# Designing against the basic strands of a Pedobacter DUF4468 protein

## The two sequences

The target is a DUF4468 domain-containing protein from Pedobacter; its sequence may be one domain of the protein.

Target sequence: MTKLKLLLIVLSLCIANNLKAQSEYIVTLQNDTIKGEIKNYLEDRVKFIPEGSTERVRYKATEIKAFHVKQKKDEIDLEALKLPGKRKPLFVNRVLSGKIILYELIETFVRYNGAVSHGVTWYVKKLDQDIVEVKTSELSFNRKEREDAFFVLLKDNPKVAEQYQNGGKFSFDFIKSIINAYNQS

The starting binder is a 69-residue minibinder.

Starting binder sequence: GFEEAIAEVRDQYKDNPYYKLEASPYKENGEEKLDIDIYFRAPDSDEWVFGLDYIVKLVDGKPVITLED

Every structure and every outcome below was computed; nothing was measured, and whether any of these designs binds is unknown.

## The site

The target offered a strand-rich surface with two characters. One part was strongly basic, with Arg45, Lys47, Arg56 and Arg58 close together and Glu55 as an acidic exception nearby. The other was less polar, made up of Leu42, Val110, Gly114 and Val116, with Asn40 and Tyr41 alongside.

The starting binder met this surface with three strands and some loop residues. On its second strand, Asp35 and Asp37 formed salt bridges with the target's basic side chains, and Phe40 lay against Val110, Gly114 and Val116. On its third strand, Phe50 covered Asn40, Tyr41 and Leu42, while Asp53 paired with Arg45, Lys47 and Arg58. The binder's first strand ran beside the target's Arg56 and Arg58.

## The second and third strands, with the C-terminal tail

The first variant carried two replacements, tyrosine 39 to aspartate on the second strand and leucine 52 to arginine on the third. It was strongly disfavored by the calculation, and the parent was kept. In the parent, Tyr39 hydrogen-bonded to the target's Asn40 and Leu52 packed against Val110. The variant's modelled pose was too uncertain to read new contacts from. Putting a charged arginine where leucine had met a valine probably cost something, but the pair cannot be separated.

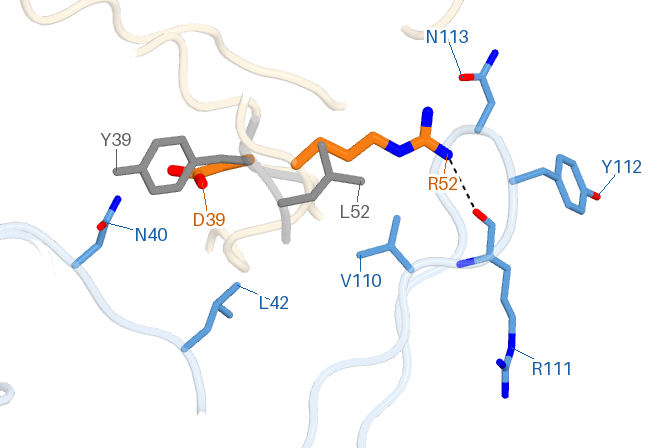
Tyrosine 39 to aspartate and leucine 52 to arginine, with old side chains in gray, new ones in orange and target residues, including Asn40, Leu42 and Val110, in blue. Here and below, any dashes link polar atoms that lie close in one sampled model; the text counts only contacts that most of the models share.

Next came phenylalanine 40 to tyrosine, on the second strand, together with aspartate 69 to asparagine, in the C-terminal tail. This variant was predicted to weaken binding, and the parent stayed. Phe40 had rested on Val110, Gly114 and Val116; Tyr40 kept only Val116 and gained a hydrogen bond to His118. The backbone hydrogen bond from Asp69 to Lys88 gave way to faint contact. The added polarity at position 40 may have suited the nonpolar surface poorly, though the tail changed too.

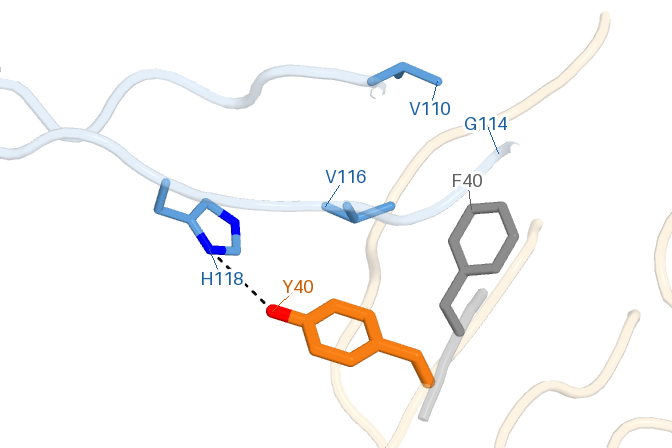
Phenylalanine 40 to tyrosine, shown with target residues Val110, Gly114, Val116 and His118.

Another variant combined aspartate 35 to threonine, on the second strand, with isoleucine 55 to tryptophan, on the third. The calculation disfavored it, so neither replacement was carried forward. Asp35 had formed salt bridges with Lys47, Arg56 and Arg58, whereas Thr35 kept just a hydrogen bond to Lys47. Trp55, despite its size, only grazed Arg58, which Ile55 had packed against. Losing a negative charge opposite basic residues is a plausible cause, but the tryptophan may have contributed.

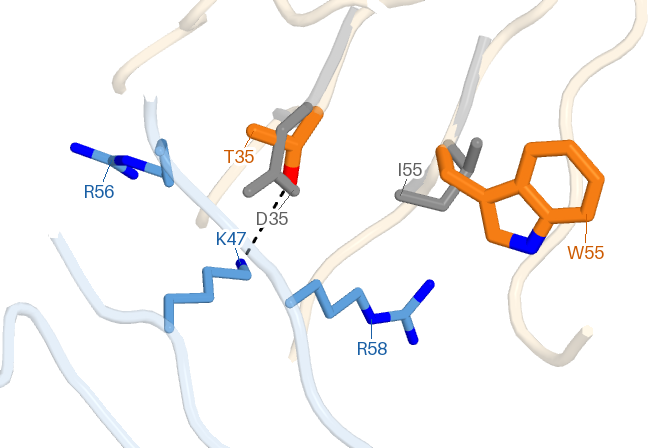
Aspartate 35 to threonine and isoleucine 55 to tryptophan, shown with target residues Lys47, Arg56 and Arg58.

## The first strand, and the aromatic and acidic contacts beside it

Tyrosine 26 to valine was a single replacement on the first strand. It left predicted binding about level with the parent, which was retained. Tyr26 had packed against Arg58; Val26 leaned on Arg56 and Val57 instead. Asp35 lost its salt bridge with Arg58, while Glu28 of the binder gained one. That exchange of like for like may be why the balance hardly moved.

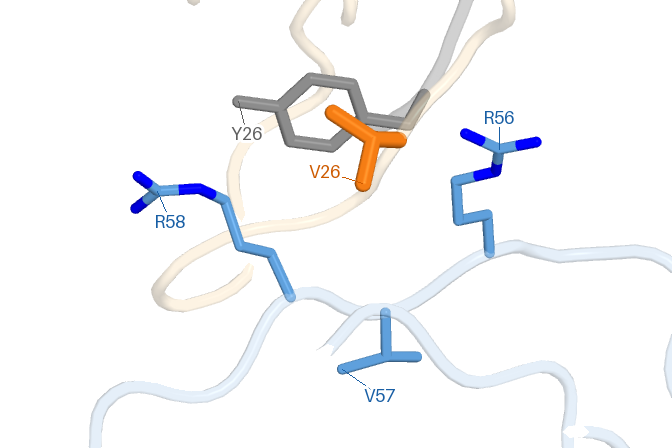
Tyrosine 26 to valine, shown with target residues Arg56, Val57 and Arg58.

Phenylalanine 50 to tyrosine, on the third strand, was also tested alone. It was predicted to weaken binding, and the parent went on unchanged. Tyr50 still covered Asn40, Tyr41 and Leu42, and it added a hydrogen bond to Lys47. The side chain of Asn16, a binder loop residue, lost its hydrogen bond to the backbone of Asn113, but the valine 26 variant had lost the same bond without a penalty. The hydroxyl's polarity may have cost more than its new bond returned.

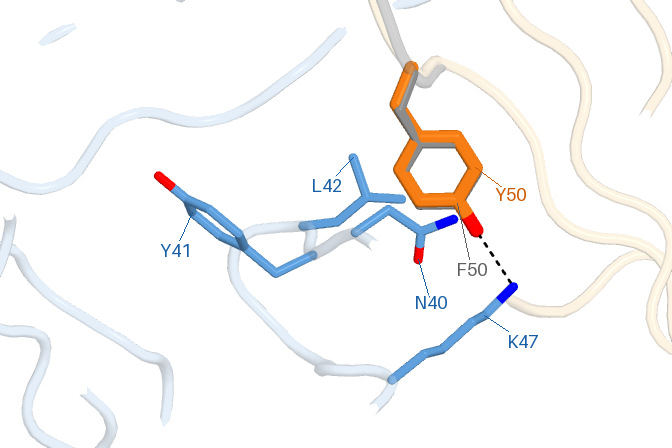
Phenylalanine 50 to tyrosine, shown with target residues Asn40, Tyr41, Leu42 and Lys47.

The next variant paired aspartate 35 to arginine with aspartate 53 to isoleucine, on the second and third strands. The calculation disfavored it by a wide margin, and the parent was kept. Both aspartates had formed salt bridges with Lys47 and Arg58, Asp35 also with Arg56 and Asp53 also with Arg45. No dependable pose emerged for the variant. Removing two negative charges and adding a positive one beside so much basic surface would be expected to cause repulsion, though the shares of the two replacements remain unknown.

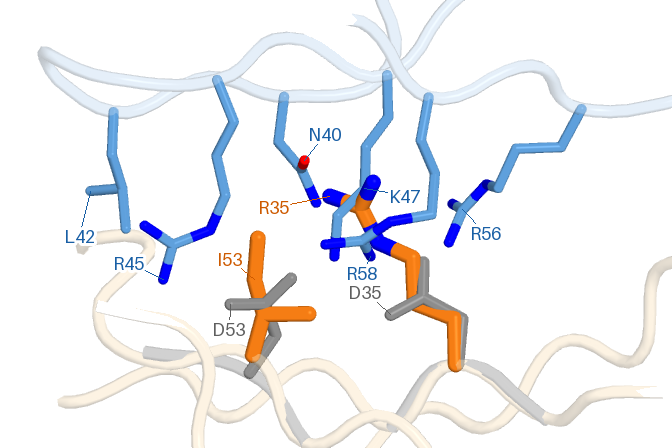
Aspartate 35 to arginine and aspartate 53 to isoleucine, laid onto the earlier design's pose, with target residues including Arg45, Lys47, Arg56 and Arg58.

## The first strand and its loop, facing the third strand

Tyrosine 26 to valine returned, this time with asparagine 29 to aspartate in the loop after the first strand. The pair was predicted to strengthen binding, and both replacements entered the new parent. Val26 touched Arg56, Val57 and Arg58 only lightly, and Glu28 again gained a salt bridge with Arg58 while Asp35 and Asp53 lost theirs. Since valine 26 alone had made little difference, aspartate 29 seems the likelier source of the gain. Yet residue 29 had no steady contact with the target before or after, so the contacts do not show how.

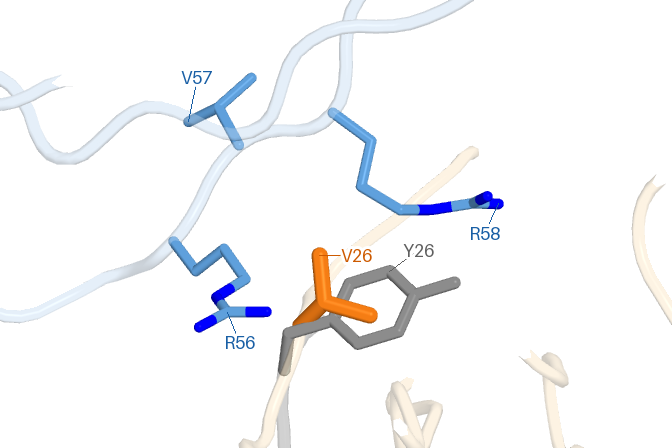
Tyrosine 26 to valine, shown with target residues Arg56, Val57 and Arg58.

Leucine 52 to methionine, on the third strand, was tried on that parent. Predicted binding was essentially unchanged, and the parent kept its leucine. Leu52 had packed against Val110; Met52 lost that contact and merely brushed Leu42. Both side chains are nonpolar and similar in size, which may explain the tolerance. Elsewhere, Val26 settled against Val57 and Arg58, and Lys27 against Glu55.

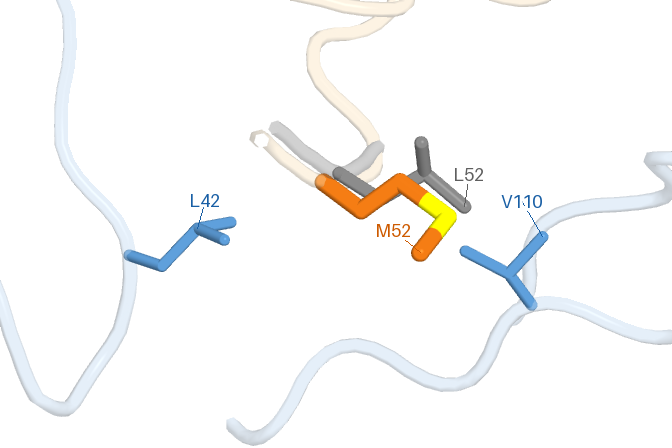
Leucine 52 to methionine, shown with target residues Leu42 and Val110.

A further variant joined serine 24 to alanine, on the first strand, with valine 49 to threonine, on the third. The calculation favored it, and both replacements were carried forward. Ala24 had only slight contact with Arg56, where Ser24 had packed, while Thr49 still packed against Val116 as Val49 had. Val26 and Lys27 gained the same contacts seen with methionine 52, where predicted binding had not moved, so those gains do not account for the improvement. The contacts leave it unexplained, and the two replacements were not separated.

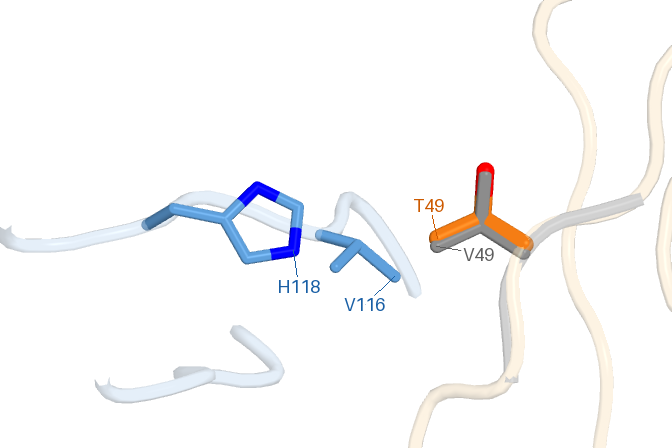
Valine 49 to threonine, shown with target residues Val116 and His118.

## Strand edges and the tail

Lysine 27 to phenylalanine, on the first strand, was combined with phenylalanine 50 to threonine, on the third. This variant was predicted to weaken binding greatly, and the parent stood. Lys27 had packed against the acidic Glu55, and its backbone had hydrogen-bonded with the backbones of Arg56 and Arg58. Phe50 had covered Asn40, Tyr41 and Leu42. The modelled pose was not reliable enough to show what replaced these contacts. Threonine is much smaller than phenylalanine and probably covered less surface, but the loss cannot be assigned to either position.

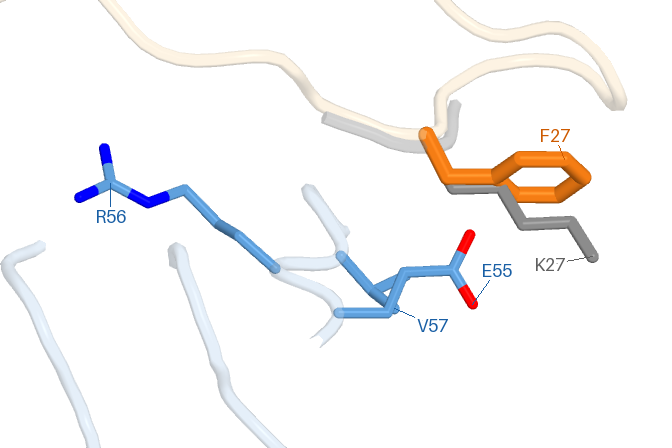
Lysine 27 to phenylalanine, shown with target residues Glu55, Arg56 and Val57.

On the third strand, threonine 49 to valine came with isoleucine 55 to valine. The variant was disfavored by the calculation, leaving the parent with Thr49 and Ile55. Val49 had a weaker hold on Val116, and Val55 on Arg58. Lys27 also lost its packing against Glu55 and its backbone hydrogen bond with Arg58. The smaller side chain at position 55 may have reduced contact, though the reversal at position 49 could matter as much.

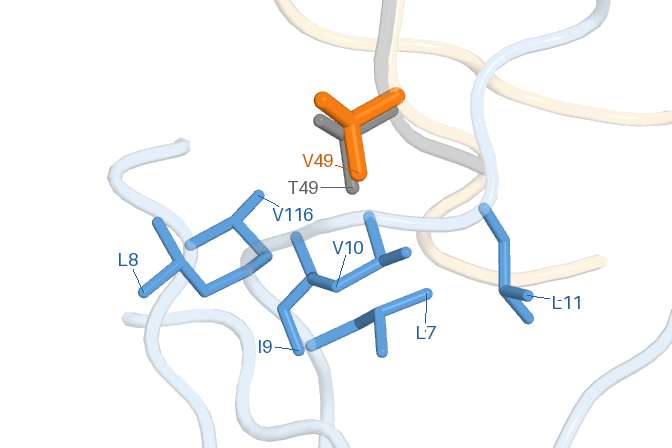
Threonine 49 to valine, with the old binder laid onto the new pose and target residues Val116 and Leu7 to Leu11 drawn.

Leucine 67 to proline, in the C-terminal tail, was a lone replacement. It was predicted to strengthen binding, and proline 67 joined the parent. Neither side chain had a steady contact with the target. The neighboring Glu68, however, gained a salt bridge with Arg45, and that pairing of opposite charges may account for part of the gain.

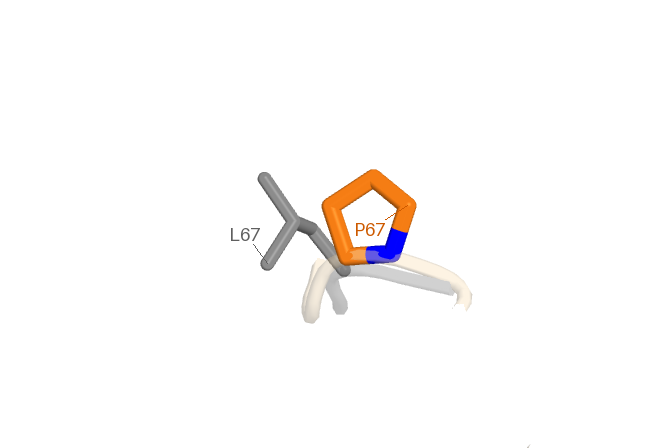
Leucine 67 to proline, in a part of the binder with no target residue close enough to be drawn.

Valine 26 to tryptophan then revisited the first strand. It was heavily disfavored by the calculation, and valine remained in the parent. Val26 had packed against Arg56, Val57 and Arg58, whereas Trp26 kept only Arg58. Next to it, Lys27 lost its packing on Glu55 and its backbone hydrogen bonds with Arg56 and Arg58. Tryptophan is larger than either valine or the original tyrosine, and its bulk may have disturbed this edge.

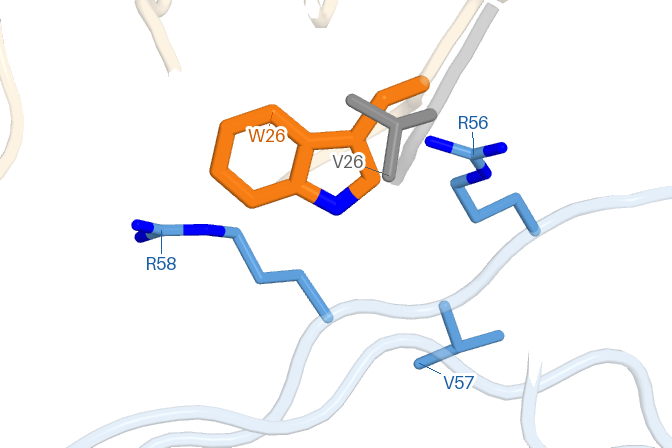
Valine 26 to tryptophan, shown with target residues Arg56, Val57 and Arg58.

## Charged positions on the first and third strands

Aspartate 53 to glutamate, on the third strand, kept the negative charge. Even so, it was predicted to weaken binding severely, and the parent was retained. Glu53 still formed salt bridges with Arg45, Lys47 and Arg58, but it packed against Arg45 instead of Lys47, and Asp69 lost its backbone hydrogen bond to Lys88. The longer side chain may have fitted this spot poorly; the surviving salt bridges do not account for so large a drop.

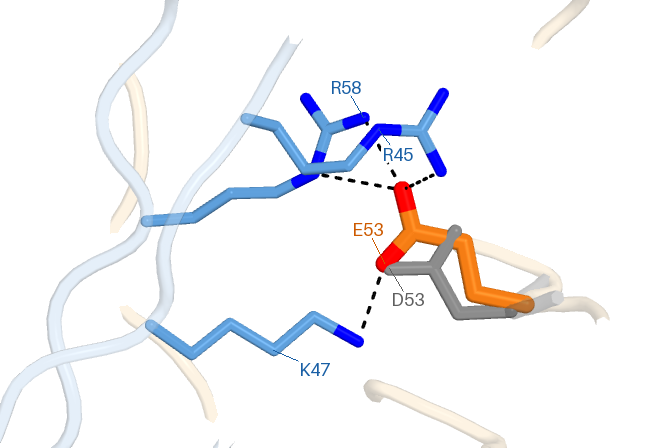
Aspartate 53 to glutamate, shown with target residues Arg45, Lys47 and Arg58.

Lysine 27 to glutamate, on the first strand, was paired with proline 43 to aspartate, in a loop. The calculation disfavored the variant, and neither replacement was kept. The backbone hydrogen bonds with Arg56 and Arg58 survived, but Glu27 now sat near Glu55, where Lys27 had brought an opposite charge. Repulsion between the two glutamates is a likely contributor. Residue 43 had no steady target contact in either form, although its part was not tested separately.

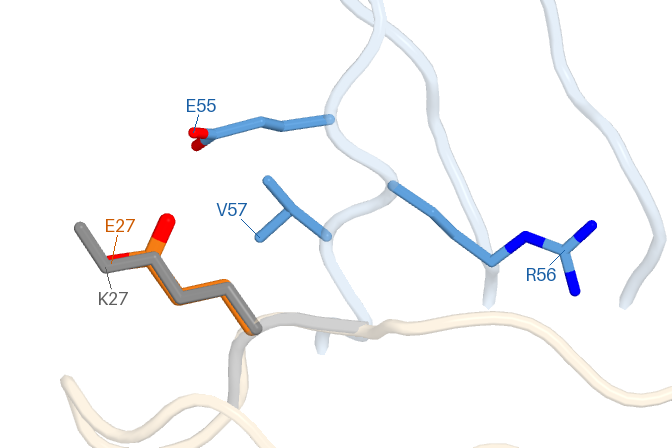
Lysine 27 to glutamate, shown with target residues Glu55, Arg56 and Val57.

Aspartate 53 to asparagine changed the charge while nearly preserving the size. The variant was strongly disfavored by the calculation, and the parent kept its aspartate. Asp53 had formed salt bridges with Arg45, Lys47 and Arg58 and packed against Lys47; the variant gave no pose sound enough for comparison. Loss of the negative charge amid these basic residues is the simplest explanation.

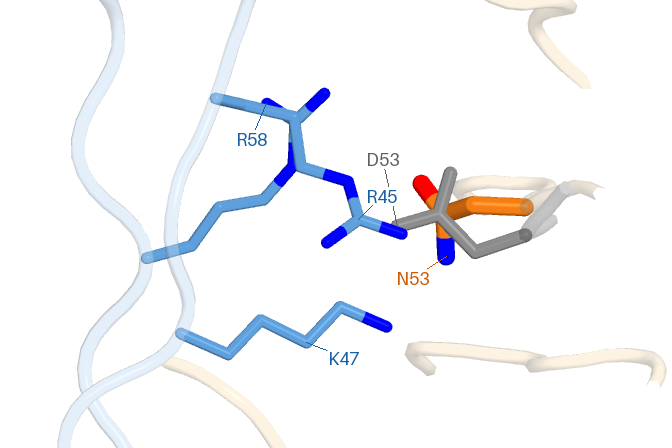
Aspartate 53 to asparagine, shown with target residues Arg45, Lys47 and Arg58.

## The resulting interface

The best design overall was the parent carrying valine 26, aspartate 29, alanine 24, threonine 49 and proline 67. Its predicted binding was far stronger than that of the starting binder, and its modelled interface was well defined.

Final binder sequence: GFEEAIAEVRDQYKDNPYYKLEAAPVKEDGEEKLDIDIYFRAPDSDEWTFGLDYIVKLVDGKPVITPED

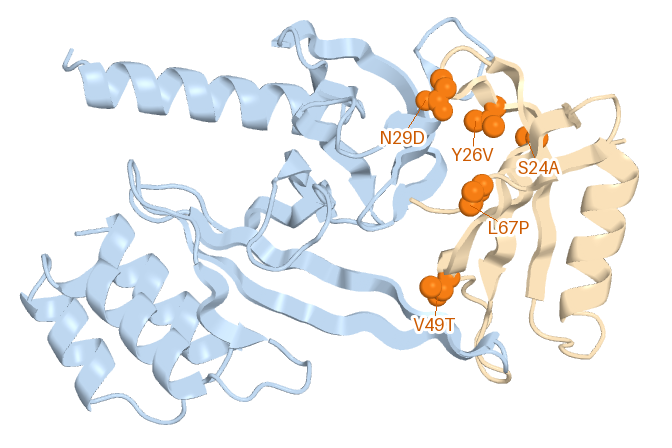
The whole final complex, with the target in pale blue, the binder in pale orange and the side chains that differ from the start as orange spheres.

## What this target wants from a binder

The predictions favored acidic side chains opposite the target's Arg45, Lys47, Arg56 and Arg58. Position 53 gave the clearest lesson: aspartate was preferred to both glutamate and asparagine, so charge and length both seemed to matter. Aspartate at 35 was also favored, but its replacements always came with another change. Asp37 and Glu68 added salt bridges in the final model, though neither was itself varied.

Near the target's less polar surface, the predictions favored phenylalanine at 50, with tyrosine weaker even when its contacts persisted. Phenylalanine at 40 is a sensible choice on less certain evidence. Position 52 accepted leucine or methionine; arginine there appeared only in a poor pair.

Along the first strand, a modest side chain at 26 is advisable, since tryptophan was costly. Lysine at 27 suited Glu55, and a glutamate there is best avoided, with the caution that it was tested alongside another change. Threonine at 49 was favored in one pair and its removal disfavored in another, which is suggestive but not isolated.

Finally, proline 67 and probably aspartate 29 helped without steady contacts of their own. The predictions therefore favor testing loop positions too, while keeping the acidic and aromatic contacts intact.